The target is a bacterial carbonic anhydrase.

Target sequence: MDKNNQDQIQAVINKLQKGNQDFVTTEKNNGDVSQMVRIKNVQAGQKPDAVVVTCSDSRVPPEHIFSAGIGELFVIRTAGNVIGDFELGSIEYAVGHLGTSLVLVMGHNHCGAVASAMEGHGHGYIKAILEEIQPAIAGEENVGKCENLNIDNSIKRILQSETINRLIREGTVKVLGAKYNLESGTVEFFG

Starting binder: GKKKLKVFINGQFIDVEPMEVDGEKSYIKVLKKFVPPDYKLVAAKAMPDKNDPDIIWLSGIFKNKDGEQLSLLLVVSDDDDDDN

Modelled complex:
Amino acid sequence: MDKNNQDQIQAVINKLQKGNQDFVTTEKNNGDVSQMVRIKNVQAGQKPDAVVVTCSDSRVPPEHIFSAGIGELFVIRTAGNVIGDFELGSIEYAVGHLGTSLVLVMGHNHCGAVASAMEGHGHGYIKAILEEIQPAIAGEENVGKCENLNIDNSIKRILQSETINRLIREGTVKVLGAKYNLESGTVEFFG
Amino acid sequence: GKKKLKVFINGQFIDVEPMEVDGEKSYIKVLKKFVPPDYKLVAAKAMPDKNDPDIIWLSGIFKNKDGEQLSLLLVVSDDDDDDN
């Protein structure tokens, strides 16, 4: 395992954790959204620190949660933080073409998609989301545990990519789970 | 036959020696080898792979007394190249 890659990945994790702590303590996003940053990102191209896969829930805005400015995160959002082919392709693009070294699958408490999957109700294309979640949580009655199992299910989907598997084994990419708490604003990272 | 096992923890794969496993209890026993002894299992779920019916995924969620969490994935597949 390449020590330089591990140090760089850990620095990204530390930056996200610090950004979340700043969000919690200052109750604002201090991320740089200036014209200078916007112009720099056009000229140099995007170079995000991490891919964040999270819920589309309006209460879960990843740039605010991590005190991130423009260009710092590659953000993928779906109801229930589920991953289909388009999401997986987006992750592969970030890790393969942009060189992004961290993929964070961030679920949250009070997740409506997980609760709906536990109840079994879905119409139209919402049904596809519930059917992705349901096998991963079947038989579990505690909503918090279901939310955590669903995060693992999305990690499982990522691990089905041979490209991502190779990058993980080479030590150039790390995939982690996390859970955002709506009340406290804190993100718990877990491995 | 023996099963090929991989464990995913802390963002990394760990290959496990092929072994005979039978059911979810065997899978959980494998996962516990990679978890510090002060962590307890709080949720587990095994499910077949959508694309390959010979692959089984098991999610295991462990917590310690301080509420810190480890989430592990076990991948179980046929190790056996037996063509019979």

All structures and effects on binding here are computed estimates, and none has been measured.

The first step changes binder Leu70, which only grazes target Gly191, to Arg. The substitution appears detrimental to predicted binding and is dropped. Arg70 lies closer against Gly191, while binder Lys50 ends up near target Arg157. Those like charges may repel, though the link to position 70 is unclear.

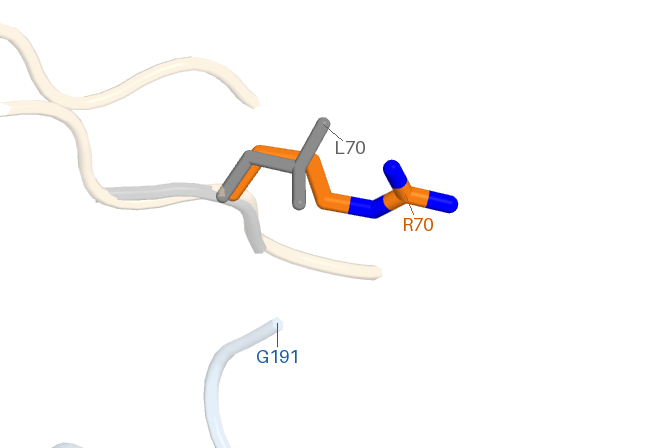
Leu70 to Arg beside target Gly191, with the old side chain gray, the new one orange and target residues blue. Dashes in these pictures mark polar contacts in a single prediction; only those that persist from model to model count as bonds in the text.

Next comes Ser71 to Ala, at a binder strand position in light contact with target Asp152 and Phe190. As far as predicted binding goes, this is strongly detrimental, and Ser stays. The variant has no reliable placement on the target, which such faint original contacts do not explain.

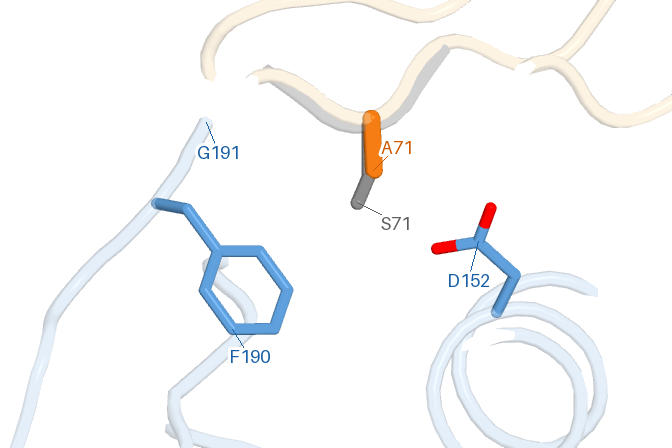
Ser71 to Ala, overlaid on the earlier pose, with target Asp152, Phe190 and Gly191.

Binder Gln12, which brushes target Gln6, Ile168 and Lys174, then goes to Glu. The variant is predicted to be better able to bind and becomes the best design so far. Glu12 rests against Lys174 and forms a salt bridge with it. The likely gain is a complementary charge with almost no change in shape.

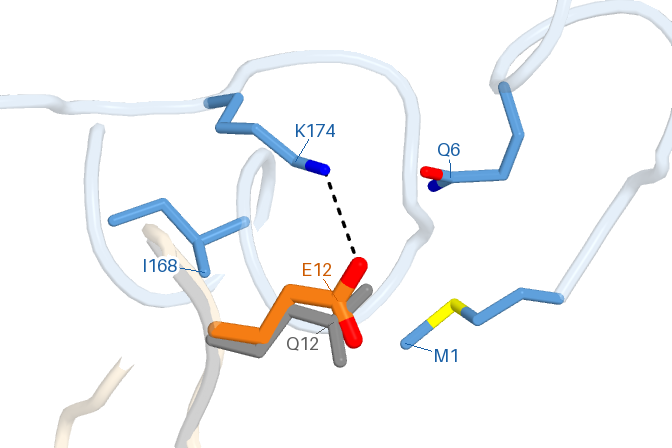
Gln12 to Glu, with target Met1, Gln6, Ile168 and Lys174.

The following step combines Glu12 to Ser, Ser59 to Ala and Ile61 to Lys. Glu12 holds the new salt bridge, Ser59 hydrogen bonds to target Asp152, and Ile61 lies against target Asn148 and Leu149. The set appears highly detrimental to modelled binding and is discarded. No dependable complex emerges. Removing polar pairings and putting a charge beside a leucine could each hurt, but their effects cannot be separated.

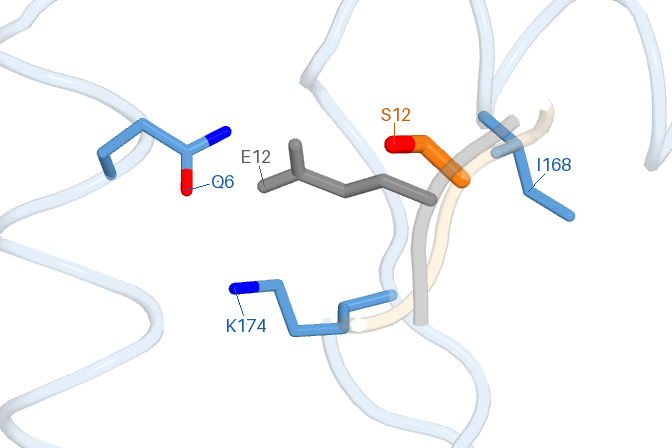
Glu12 to Ser, overlaid on the earlier pose, with target Gln6, Ile168 and Lys174.

Phe13 to Gln, Val42 to Trp and Trp57 to His also come together. Phe13 covers target Leu159, Asn165, Ile168 and Arg169, Val42 makes a backbone hydrogen bond to target Lys145, and Trp57 leans on target Lys156 and Leu159. For predicted binding, the combination is severely detrimental and is not kept. Its position on the target is uncertain. Replacing the aromatics around Leu159 with smaller, more polar groups is a plausible cause, though the bulk of Trp42 could also matter.

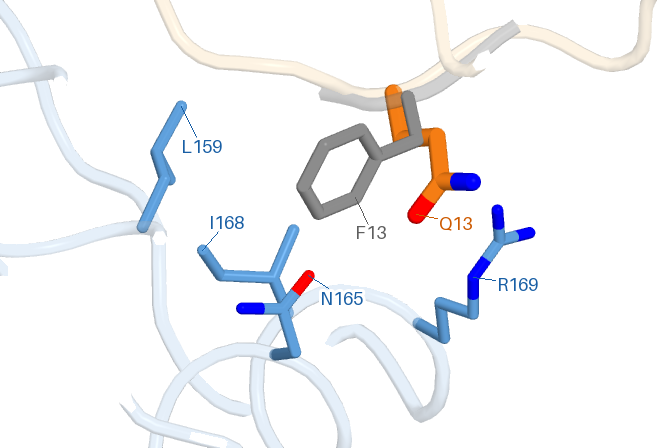
Phe13 to Gln, overlaid on the earlier pose, with target Leu159, Asn165, Ile168 and Arg169.

In a binder loop, the next substitution is Lys50 to Asn. The lysine paired with target Glu132 at the start but now sits near Arg157. The variant is expected to bind better and takes over as the best design so far. Asn50 hydrogen bonds to target Lys156 and Gln160 and nestles against Arg157. Nearby, binder Pro48 gains a backbone hydrogen bond to Lys156, while Asp49 trades its hydrogen bond to Gln160 for packing. A short, neutral amide probably relieves repulsion and lets the loop settle.

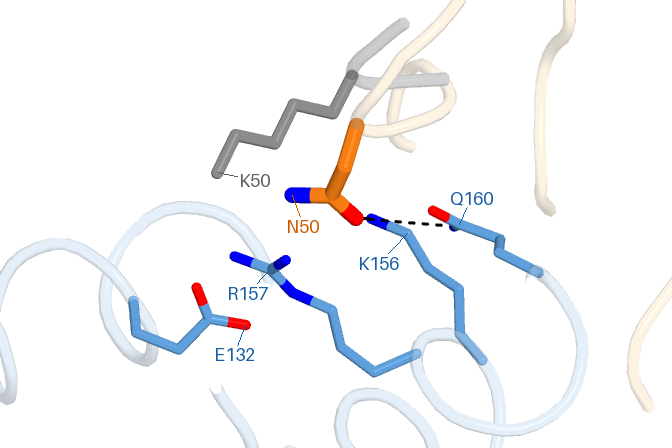
Lys50 to Asn, with target Glu132, Lys156, Arg157 and Gln160.

Binder Ser71, now skimming target Asp152, Phe190 and Gly191, goes to Asn. This appears inconsequential for predicted binding, so Ser remains. Asn71 hydrogen bonds to Asp152, contacts Phe190 and pairs its backbone with that of Gly191. However, binder Gln69 loses its backbone hydrogen bond to target Glu188, which may cancel the gain.

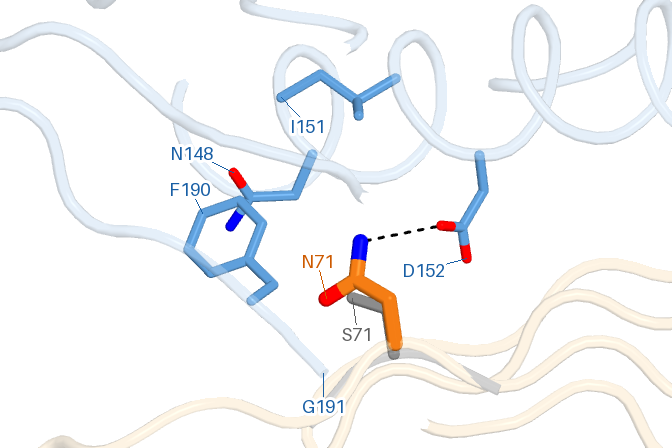
Ser71 to Asn, with target Asn148, Ile151, Asp152, Phe190 and Gly191.

Then come Pro48 to Ser, Ser59 to Ile and Lys63 to Arg. Pro48 bonds through its backbone to target Lys156, Ser59 bonds to Asp152, and Lys63 just reaches Asn148. In terms of computed binding, the set is very detrimental and is rejected. Ser48 keeps the backbone bond and Arg63 gains a salt bridge to target Glu188, but Ile59 meets Leu149 and Asp152 without a hydrogen bond. Binder Ala43, Lys45 and Gln69 also lose contacts. A hydrophobic group against a carboxylate is a reasonable suspect, although it is not tested alone.

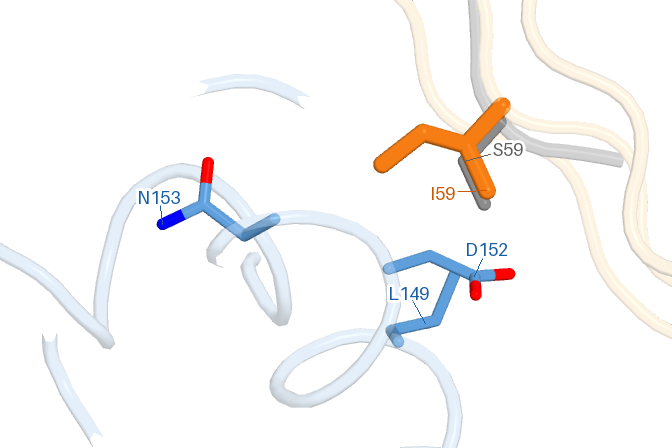
Ser59 to Ile, with target Leu149, Asp152 and Asn153.

Leu70 to Arg returns in the current background, where the leucine still only grazes target Gly191. The variant is predicted to be less able to bind, and Leu stays. This time Arg70 finds no lasting partner. Since it fares worse with or without the Gly191 contact, the cost may lie within the binder's own strand.

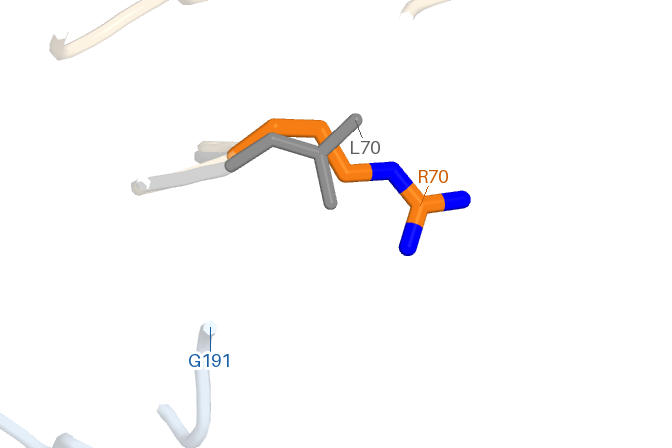
Leu70 to Arg, with target Gly191.

Binder Asn51, a loop residue at the fringe of target Gln160, changes to Asp. The substitution appears to make little difference to modelled binding and is not adopted. Asp51 forms a salt bridge with target Arg157, but binder Asn50 loses its backbone hydrogen bond to Gln160, and the packing around target Leu149 shifts. These changes may simply balance out.

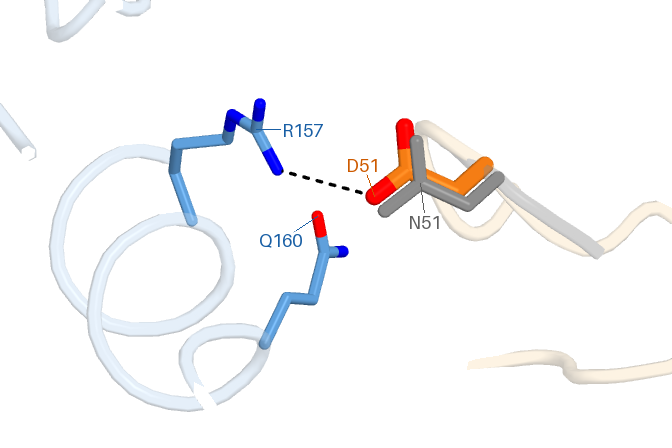
Asn51 to Asp, with target Arg157 and Gln160.

The next step is Asn50 to Arg, replacing the binder residue that engages target Lys156, Arg157 and Gln160. For expected binding, this is sharply detrimental, so Asn is retained. The variant cannot be placed with confidence. As with the original lysine, a long positive side chain probably suits this basic patch poorly, and it gives up the amide's close fit.

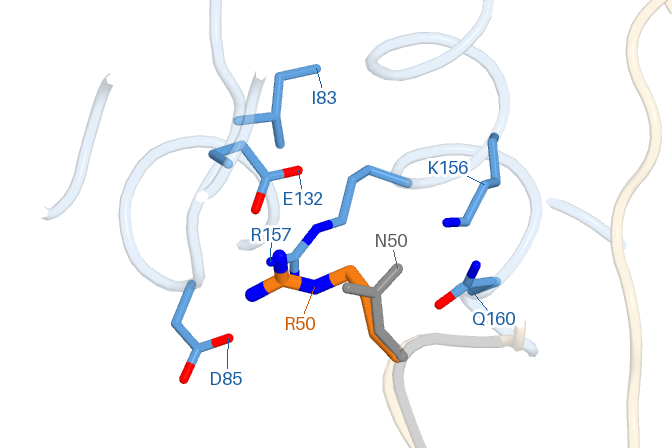
Asn50 to Arg, overlaid on the earlier pose, with target Ile83, Asp85, Glu132, Lys156, Arg157 and Gln160.

Binder Ser71, still loosely against target Asp152, Phe190 and Gly191, now goes to Gly. The variant is predicted to be about as able to bind, and Ser stays. Gly71 keeps the same faint contacts, while binder Leu73 gains some packing and Lys45 and Gln69 lose some. The hydroxyl therefore seems dispensable, which leaves the Ala result, from an earlier background, unexplained.

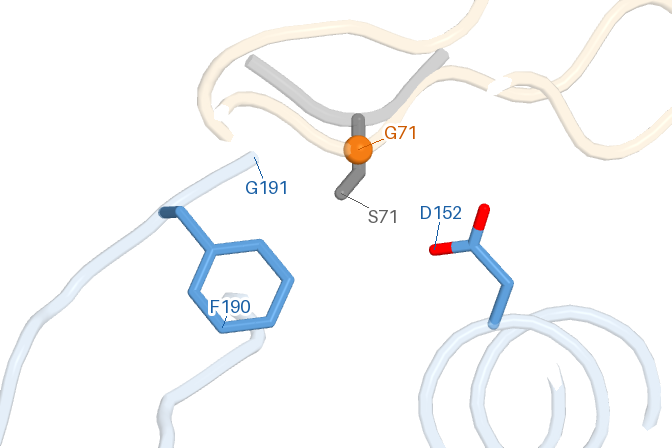
Ser71 to Gly, with target Asp152, Phe190 and Gly191.

Phe8 to Tyr, Ala46 to Val and Leu58 to Phe arrive together. Phe8 sits against target Ile155, Leu159, Ile168 and Val175, and the other two have no consistent target contact. The set appears beneficial to predicted binding, and all three enter the best design so far. Tyr8 gives up Ile155 but keeps the rest and hydrogen bonds to the Val175 backbone, while binder Asn10 gains a backbone bond to target Lys174. Val46 just reaches target Pro135, and Phe58 stays off the interface. The tyrosine hydroxyl is an appealing explanation, but Val and Phe both suit strands and may steady the binder, so the credit is shared.

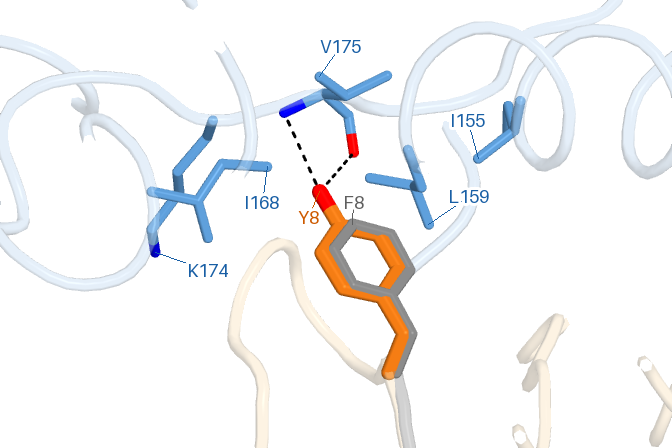
Phe8 to Tyr, with target Ile155, Leu159, Ile168, Lys174 and Val175.

Another step joins Phe13 to Glu, Asp49 to Glu and Ile61 to Leu. Phe13 covers the target patch around Leu159 and Ile168, Asp49 rests on Gln160, and Ile61 on Asn148 and Leu149. As far as modelled binding goes, this is heavily detrimental and is set aside. No convincing binding mode remains. A carboxylate on a hydrophobic patch is the most drastic change, though the milder two may contribute.

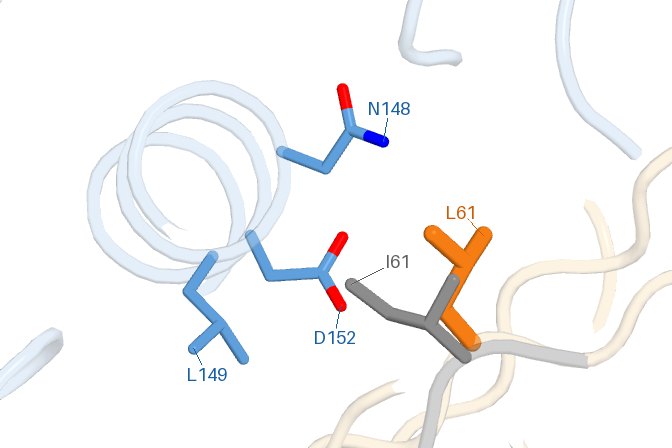
Ile61 to Leu, overlaid on the earlier pose, with target Asn148, Leu149 and Asp152.

Phe13 to Ser on its own replaces the binder ring lying across target Leu159, Asn165, Ile168 and Arg169. The variant is predicted to be far less able to bind, and Phe stays. It has no well-defined docking position. Serine is presumably too small and polar to cover this surface, and losing Phe13 could likewise account for the Gln and Glu combinations.

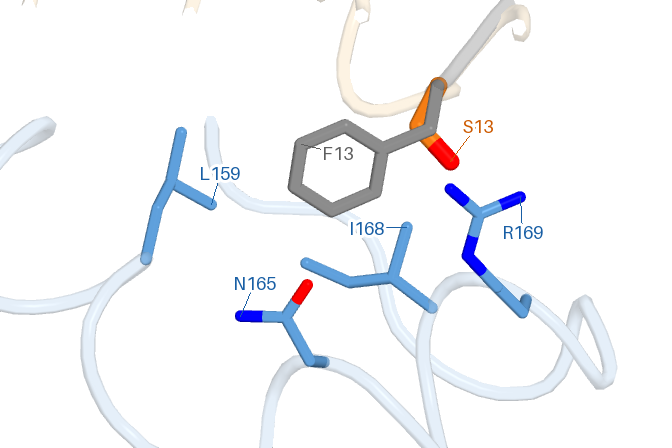
Phe13 to Ser, overlaid on the earlier pose, with target Leu159, Asn165, Ile168 and Arg169.

Phe13 to Pro swaps the same ring, on the same target patch, for a compact nonpolar residue. It appears very detrimental to computed binding and is dropped. Again the placement is unreliable. Proline probably cannot match the ring's reach, and without a backbone NH it may also disrupt the strand.

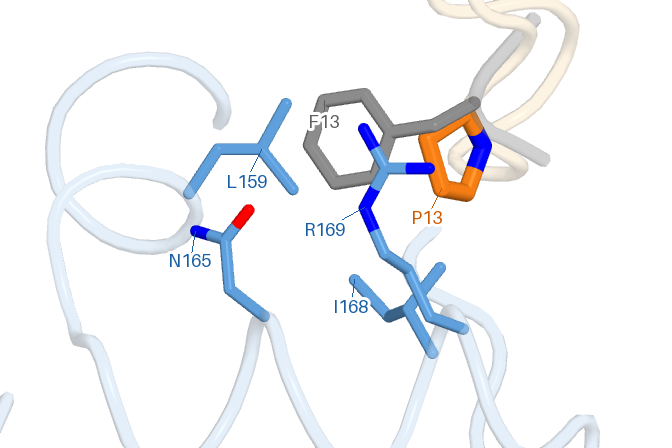
Phe13 to Pro, overlaid on the earlier pose, with target Leu159, Asn165, Ile168 and Arg169.

Binder Glu68, in marginal contact with target Glu188, goes to Lys. For predicted binding, the substitution is neutral, and Glu remains. Lys68 makes no persistent target contact, so the position is probably too peripheral for the charge reversal to matter.

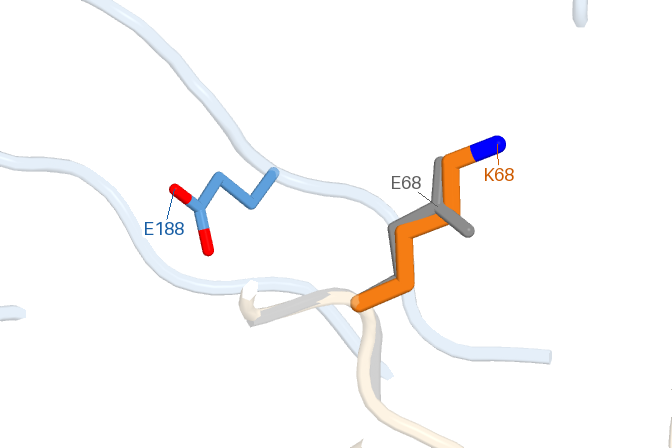
Glu68 to Lys, with target Glu188.

Binder Asp49, resting on target Gln160, changes to Arg. The variant is expected to be much less able to bind and is not kept. Arg49 drifts off the target, binder Asn50 loses its backbone bond to Gln160, and Met47 leaves target Leu149. Positive charge near target Lys156 and Arg157 may again be unsettling this loop.

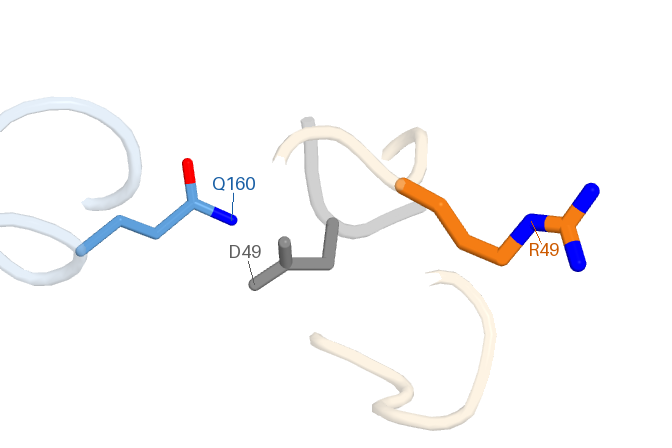
Asp49 to Arg, with target Gln160.

The best design overall carries Phe8 to Tyr, Gln12 to Glu, Ala46 to Val, Lys50 to Asn and Leu58 to Phe. It is predicted to bind far better than the start, with a confidently modelled interface.

Final binder: GKKKLKVYINGEFIDVEPMEVDGEKSYIKVLKKFVPPDYKLVAAKVMPDNNDPDIIWFSGIFKNKDGEQLSLLLVVSDDDDDDN

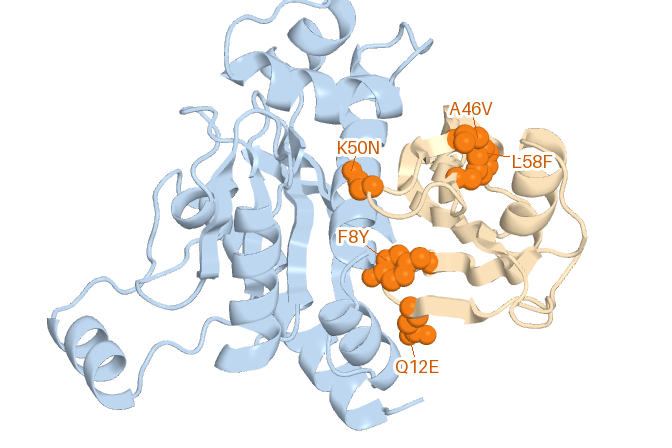
The whole final complex, with the target pale blue, the binder pale orange and side chains that differ from the start as orange spheres.

The predictions favor aromatic cover for the target surface around Leu159 and Ile168. Binder Phe13 has the clearest support, with Tyr8 and Trp57 alongside it. They also favor Glu12 opposite target Lys174 and a short, neutral hydrogen bonder at binder position 50, facing Lys156, Arg157 and Gln160. Ser59 at target Asp152 and Ile61 at Leu149 look worth keeping, though they are only ever changed in combination.

The predictions disfavor small or polar replacements for Phe13, positive charge at binder positions 49 and 50, Arg at 70 and, for unclear reasons, Ala at 71. Extra contacts at the edges, such as those of Asp51 or Asn71, bring no expected gain when a neighboring backbone hydrogen bond is lost along the way.